Biochemist: The target is a cytochrome c domain-containing protein: MRPHPLFAIAALLLAGACAGSPPPVPGADSGTADPVLVEGRGVWARSCSSCHAPDGSGGRGPSLRAMVERFPDSIDQMALVTEGRRGMPAFGGRYSDAEILAVVRYTREVLGTAPHPAGS

The starting nanobody, numbered sequentially along its chain, is: QLQLVESGGGLVQAGGSMRLSCAASGFSDRTLMGWHRQAPGKQRELVAKILGSTTRYDDSVKGRFTISRDNTKNTVYLQMNSLKVEDTAVYYCAAIAYGIGPYTYYWGQGTQVTVSS

Predicted structure:
Amino acid sequence: MRPHPLFAIAALLLAGACAGSPPPVPGADSGTADPVLVEGRGVWARSCSSCHAPDGSGGRGPSLRAMVERFPDSIDQMALVTEGRRGMPAFGGRYSDAEILAVVRYTREVLGTAPHPAGS
Amino acid sequence: QLQLVESGGGLVQAGGSMRLSCAASGFSDRTLMGWHRQAPGKQRELVAKILGSTTRYDDSVKGRFTISRDNTKNTVYLQMNSLKVEDTAVYYCAAIAYGIGPYTYYWGQGTQVTVSS
Repeated sequence: MRPHPLFAIAALLLAGACAGSPPPVPGADSGTADPVLVEGRGVWARSCSSCHAPDGSGGRGPSLRAMVERFPDSIDQMALVTEGRRGMPAFGGRYSDAEILAVVRYTREVLGTAPHPAGS
Repeated sequence: QLQLVESGGGLVQAGGSMRLSCAASGFSDRTLMGWHRQAPGKQRELVAKILGSTTRYDDSVKGRFTISRDNTKNTVYLQMNSLKVEDTAVYYCAAIAYGIGPYTYYWGQGTQVTVSS
């Protein structure tokens, strides 16, 4: 009885896929994506997903899937990201206001459960 | 020591202009700052907020009022143009600073703005 080599290859491929990628911005495949959200996804991937999970479900940091409910006005969420708090670094010294707004919009409009309109 | 001190209020004719100032001691230039107002018999309401270069305005003042910040003086301004009698209120400077909880509001003492017809 000989072991099938495809089981070993399949196991290696599954191990490589465990991390996941942040959810894509709507319209990315068709070239109609909001460029602010594309920038926000970039900031998310570089600085946020390691603590909040790629899909925003939470890990070392809390889930960010309900940000519109927690912060009805996005400027209040921007203030939190800018200043940080215990357990979360301040990003105001690292990112511009525009970059912080971009990632805040990404958490609200993409990582949330509601569909987003193409190209606002 | 954290402190907010408003100045610049007074009496002005409808259609006129006025600038309010808020000296903000002990707050960083990255703190969310704003102006609120309370007319007689009404609840305190948001007028404007500023965080870095990002601003927000209540719809009733949009296009007429401008919030700005001079970080070299630790001062937040509210430029009020095309003033209406309905803008008559006590105007409060506010700062929102995050701690362990969601946020903590800090308030100034307020400055009276009276718009005469």

Structural biologist: Every structure and outcome here reflects how a prediction model sees the interface, and none is a lab measurement.

Biochemist: What does G101D, in the binder's CDR3, do?

Structural biologist: Computed binding goes up. Glycine only grazes target R85, whereas aspartate forms salt bridges with both R85 and R86, so an acid seems to suit this basic loop. Binder Y98 and G99 also gain hydrogen bonds to target D76 and E83, respectively. This becomes the baseline.

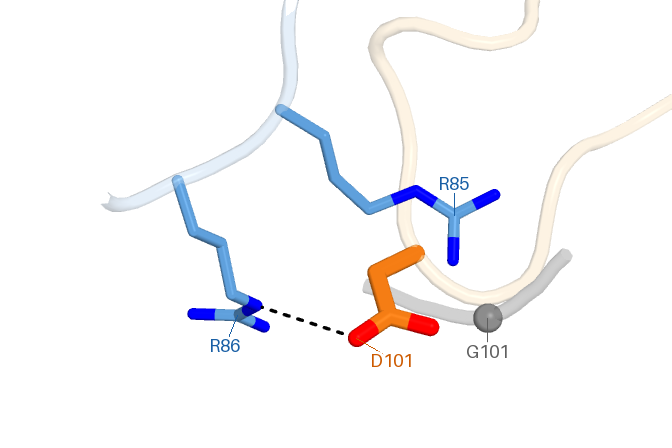
G101D beside target R85 and R86, with the old residue gray, the new one orange and the target's residues blue. Each close-up shows one of several predicted models, with close polar atoms joined by dashes; the text follows the consensus of the predictions, so the two can differ.

Biochemist: And G99R, in the same loop?

Structural biologist: It comes out behind in the prediction. Arginine keeps the backbone hydrogen bond to target E83 and rests against that residue, but forms no salt bridge. Binder Y98 loses its hold on target D76, suggesting that the added bulk disturbs the loop. G99 stays.

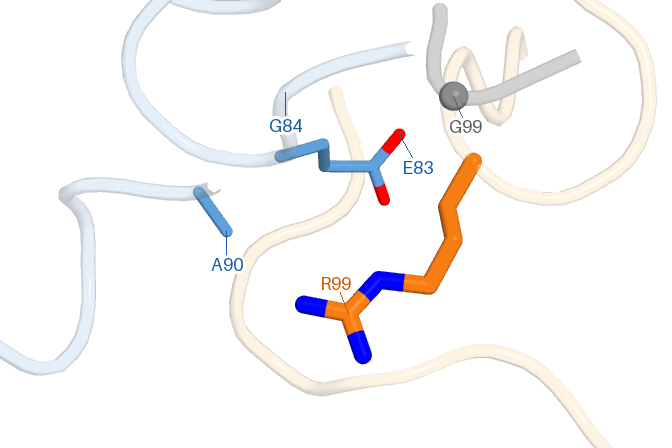
G99R with target E83, G84 and A90.

Biochemist: How do L51I and T54S fare together in CDR2?

Structural biologist: Computed binding goes down, so neither is kept. Both positions still touch I75 and M78 on the target helix, and isoleucine adds target T82, but CDR3 loses hydrogen bonds to target D76 and E83. Side-chain shape may affect how the binder seats, though the two effects can't be separated.

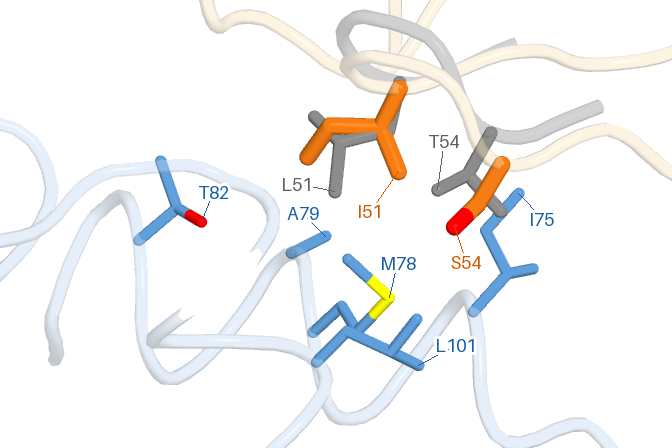
L51I and T54S with target I75, M78, A79, T82 and L101.

Biochemist: What about G52I with R56K, also in CDR2?

Structural biologist: The prediction is about level. Isoleucine leans on target D97, which glycine hardly reached. Lysine preserves the salt bridge to target D73 but gives up arginine's contacts with S74 and I75. Gain and loss may cancel, and the baseline stands.

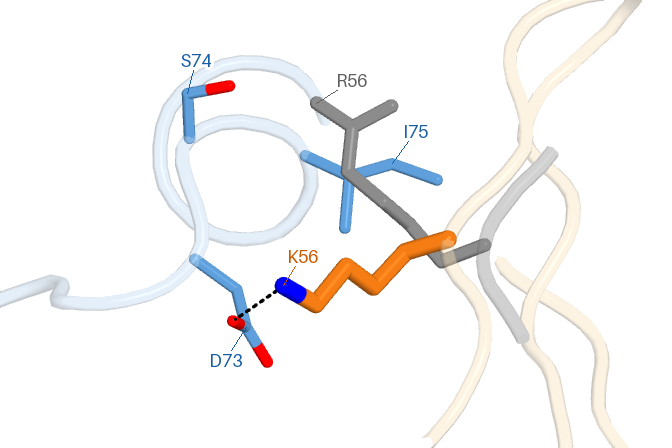
R56K with target D73, S74 and I75.

Biochemist: What happens with R30K in CDR1 and A97R in CDR3?

Structural biologist: This design comes out ahead in the prediction, and both mutations are carried forward. Lysine retains the packing against target T82 and G92 and adds a hydrogen bond to the G92 backbone. Binder R97 forms a salt bridge with target E83, which alanine only skimmed. Either could contribute.

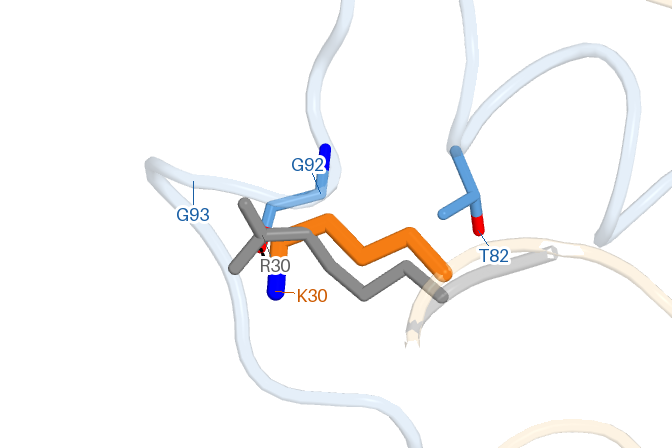
R30K with target T82, G92 and G93.

Biochemist: And Y103P, further along CDR3?

Structural biologist: Computed binding is essentially unchanged. Tyrosine hydrogen-bonds to target R70 and R85 and lies against F71, while proline merely brushes R85. The contacts don't explain why that loss costs so little. The baseline keeps Y103.

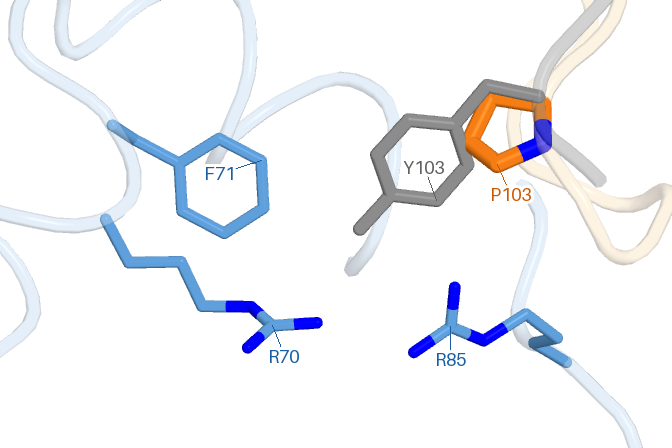
Y103P with target R70, F71 and R85.

Biochemist: What does CDR3 make of Y98Q plus D101Y?

Structural biologist: Computed binding goes down sharply, and the pair is dropped. In the baseline, binder Y98 covers target F71, D76, A79 and L80, and binder D101 pairs with target R85. Removing both ring and charge plausibly costs two anchors, but the variant can't be placed reliably enough to describe new contacts.

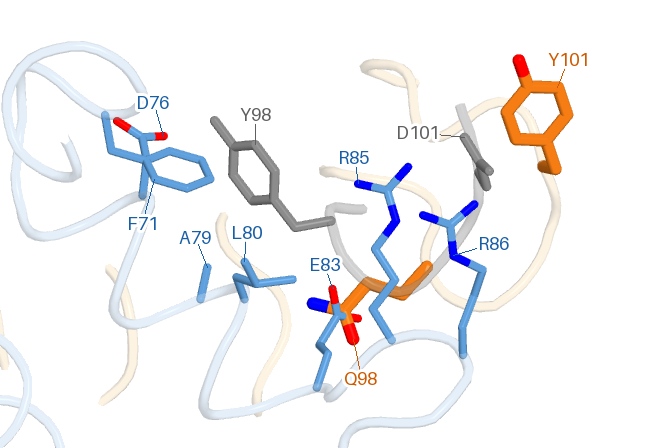
Y98Q and D101Y laid onto the baseline pose, with target F71, D76, A79, L80, E83, R85 and R86.

Biochemist: Suppose Y98R is combined with Y103P?

Structural biologist: That roughly ties with the baseline in the prediction and isn't adopted. Arginine's long side chain still lies along target D76, A79 and L80, and a salt bridge replaces tyrosine's hydrogen bond to D76. It may therefore stand in for the ring here. Proline has no lasting contact with the target.

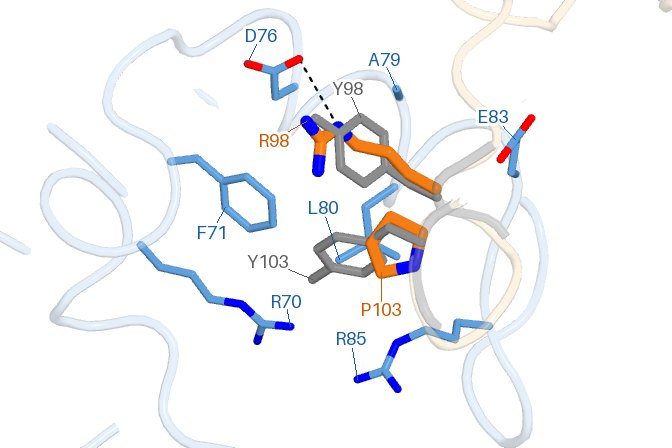
Y98R and Y103P with target R70, F71, D76, A79, L80, E83 and R85.

Biochemist: How about G99S with Y103D?

Structural biologist: It falls far behind in the prediction and is discarded. The binder shifts, position 99 loses its backbone bond to target E83, and position 103 lets go of target R70, F71 and R85. Binder L32 and Y98 lose contacts too. An acid near arginines evidently doesn't guarantee a salt bridge, though either mutation could be responsible.

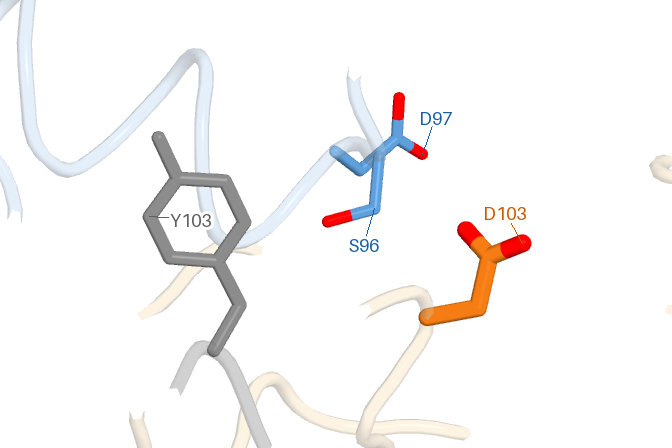
Y103D, with the old binder laid onto the new pose and target S96 and D97 drawn.

Biochemist: And Y98R alone?

Structural biologist: Computed binding goes down, so Y98 remains. Arginine again pairs with target D76 but misses F71. Binder L32, K49 and Y103 also lose contacts with target D76, D73 and R85, respectively. Since the same mutation is tolerated alongside P103, its cost seems to depend on the rest of the loop.

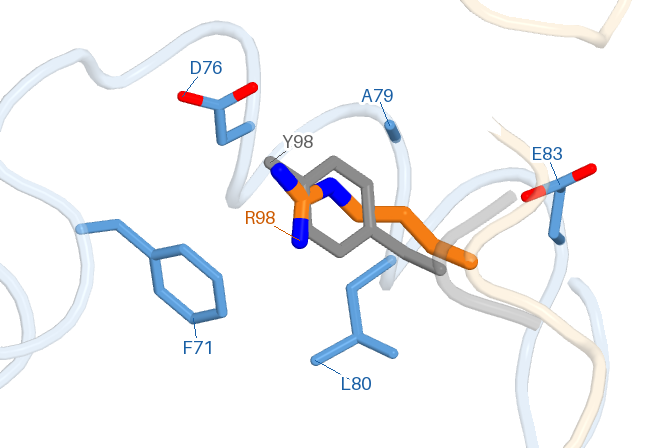
Y98R with target F71, D76, A79, L80 and E83.

Biochemist: What does I96H do, near the start of CDR3?

Structural biologist: The prediction puts it behind, and the baseline holds. Both side chains make only glancing contact with target E83. However, binder D101 loses its salt bridge to target R85, and binder Y103 releases that arginine too, which suggests an indirect effect on loop shape.

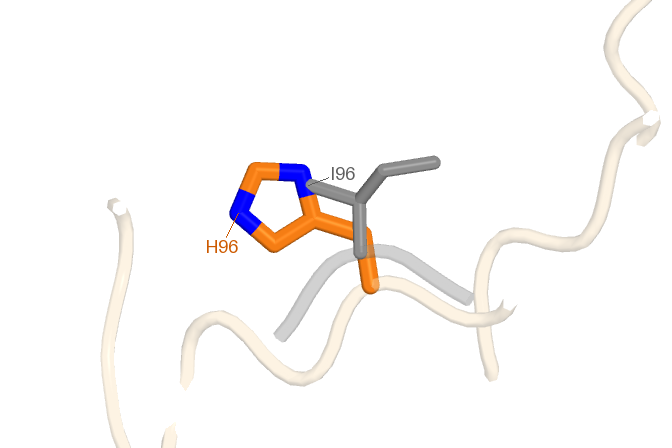
I96H, with no target residue near enough to draw.

Biochemist: What about R56N in CDR2 with P102D in CDR3?

Structural biologist: Computed binding drops steeply, and neither is retained. The shorter, neutral asparagine loses arginine's salt bridge to target D73, its hydrogen bond to S74 and most of its packing. Position 102 has no stable target contact either way, but replacing proline might loosen CDR3, which loses hydrogen bonds to target D76 and E83.

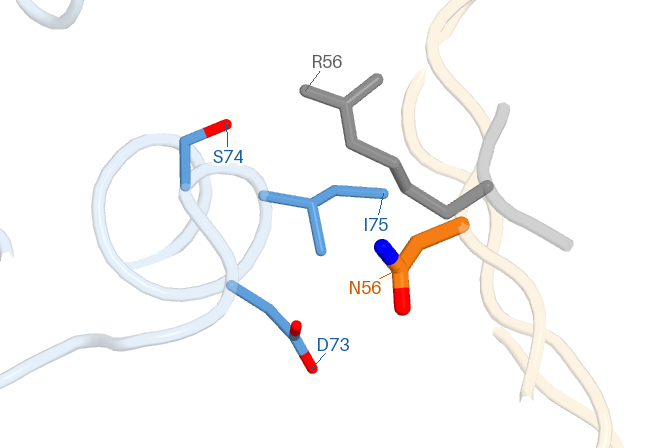
R56N with target D73, S74 and I75.

Biochemist: How does L32Y in CDR1 fare?

Structural biologist: It comes out behind in the prediction, so leucine stays. Tyrosine touches the same target residues, I75, D76 and A79, and adds a hydrogen bond to D76, while binder K30 slips off target T82. Perhaps the ring is too bulky to sit as neatly against the helix.

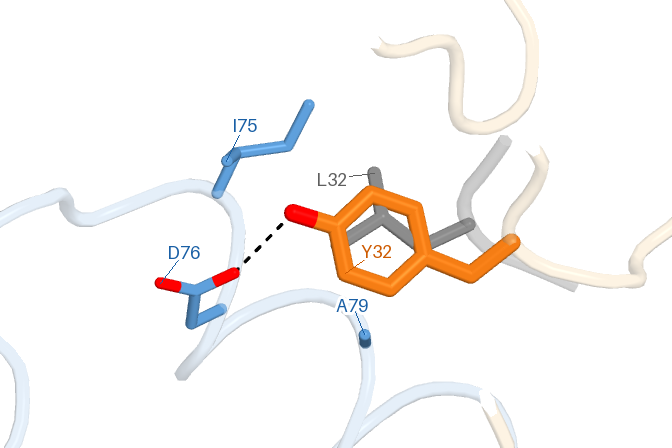
L32Y with target I75, D76 and A79.

Biochemist: And R56F together with Y98D?

Structural biologist: Computed binding goes down a long way, leaving the baseline in place. Phenylalanine touches target D73 but can't pair with its charge. Aspartate keeps only the backbone bond to target E83, losing all of tyrosine's packing. It also brings negative charge near target D76 and E83, which is probably unfavorable.

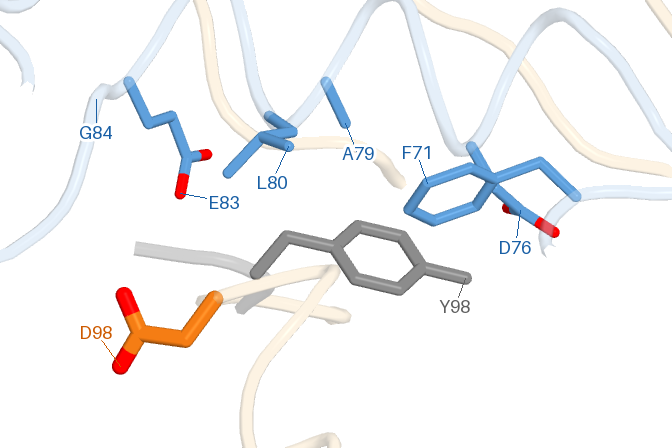
Y98D with target F71, D76, A79, L80, E83 and G84.

Biochemist: What if I96H and Y103P are combined?

Structural biologist: Computed binding goes up, and this becomes the baseline, although I96H alone was behind and Y103P alone was level. Histidine barely reaches target D76 and E83, and proline rests on R85 without tyrosine's hydrogen bonds. Binder D101 gains packing on target R86, while binder K49 and R97 lose salt bridges to target D73 and E83. The contacts don't readily explain the gain; the pair may favor a different loop shape.

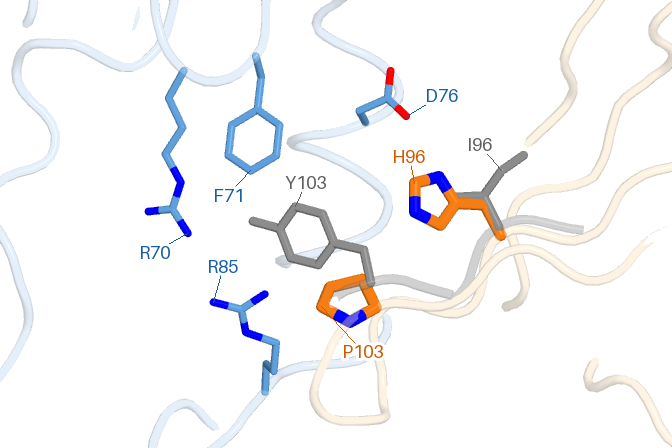
Y103P and I96H with target R70, F71, D76 and R85.

Biochemist: What comes of T31N in CDR1 with L51V in CDR2?

Structural biologist: The design lands behind in the prediction and is set aside. Asparagine hydrogen-bonds to target E83, which threonine scarcely touched, and valine adds target T82 to leucine's contacts. Yet binder K30, L32 and D101 lose contacts with target G92, D76 and R86, respectively, which may outweigh those gains.

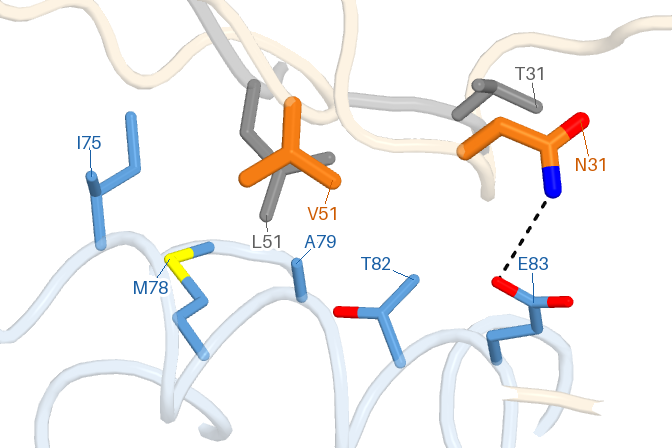
L51V and T31N with target I75, M78, A79, T82 and E83.

Biochemist: And S53H in CDR2?

Structural biologist: Computed binding holds steady. Histidine keeps serine's backbone hydrogen bond to target D97 and adds packing and a side-chain bond there. These bring no clear benefit, so serine stays.

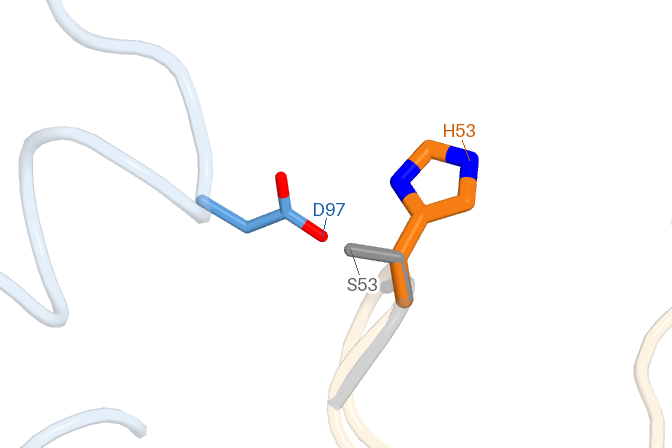
S53H with target D97.

Biochemist: How about S53Y with the reversal P103Y?

Structural biologist: It comes out far behind in the prediction, and neither is kept. Binder Y53 loses the backbone bond to target D97, and binder Y103 lacks proline's contact with target R85. Binder D101 also releases target R86, although salt bridges return elsewhere. The reversal restores the unfavorable pairing of H96 with Y103, so S53Y is unlikely to bear all the blame.

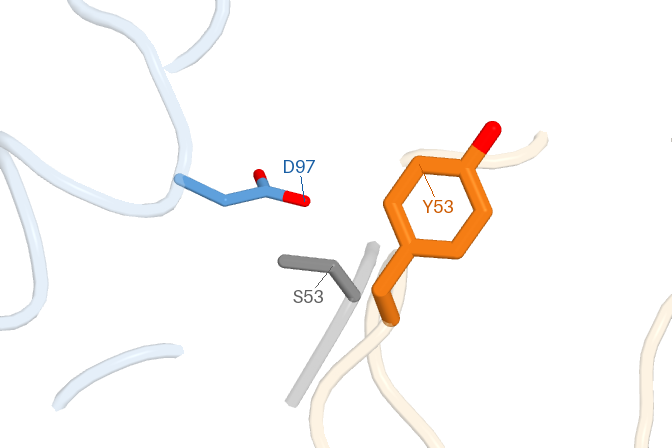
S53Y with target D97.

Biochemist: What do G52Y in CDR2 and I100Q in CDR3 do?

Structural biologist: The prediction shows little change, so the baseline stays. Tyrosine adds packing against target T82 and D97, while glutamine, like isoleucine, only grazes target R85. Binder K49 and R97 regain salt bridges, but K30, S53 and T54 lose contacts, possibly an even trade.

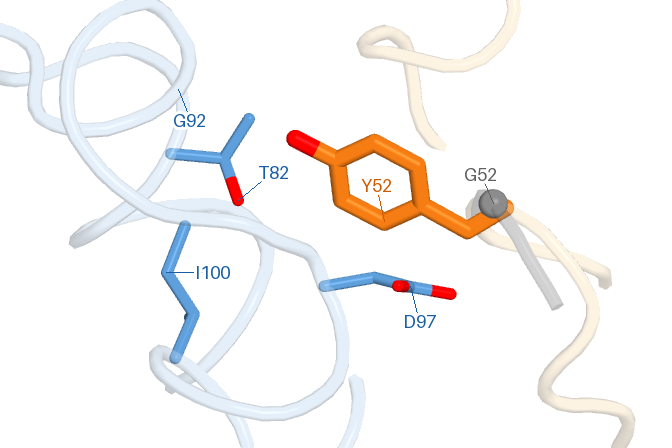
G52Y with the target's T82, G92, D97 and I100.

Biochemist: Which design is best overall?

Structural biologist: The one carrying R30K, I96H, A97R, G101D and Y103P. It comes out far ahead of the start in the prediction, with moderate confidence in its interface: QLQLVESGGGLVQAGGSMRLSCAASGFSDKTLMGWHRQAPGKQRELVAKILGSTTRYDDSVKGRFTISRDNTKNTVYLQMNSLKVEDTAVYYCAAHRYGIDPPTYYWGQGTQVTVSS

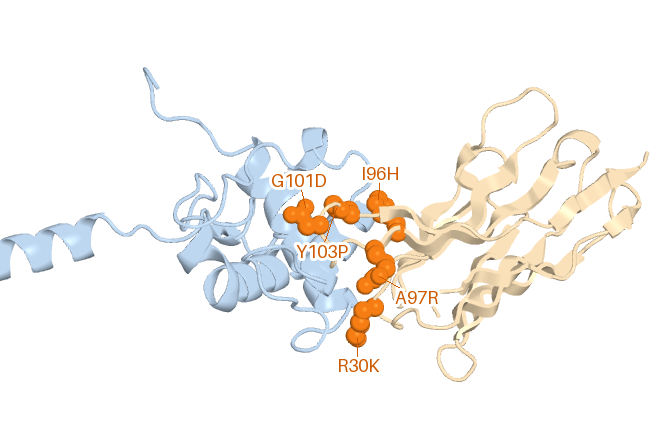
The final complex, with the target pale blue, the binder pale orange and side chains that differ from the start as orange spheres.

Biochemist: So what does this target want from a binder?

Structural biologist: The predictions favor a snug cover for the target helix around I75, M78, A79 and L80: leucines at binder positions 32 and 51, threonine at 54 and tyrosine at 98. Around that patch they favor complementary charges, with binder K49 and R56 facing target D76 and D73, and binder D101 facing the target's R85 and R86 loop. Binder S53 and G99 supply backbone hydrogen bonds to target D97 and E83, and binder K30 reaches the backbone of target G92.

Within the binder, K30 and R97 are supported only as a pair, and H96 helps only alongside P103. Position 52 appears to tolerate bulk. The predictions argue against tyrosine at 32 and arginine at 99. Less certainly, because these mutations came in pairs, they disfavor beta-branching at 51, losing the positive charge at 56 and smaller polar residues at 98. They often leave an added contact unrewarded when existing ones are lost elsewhere.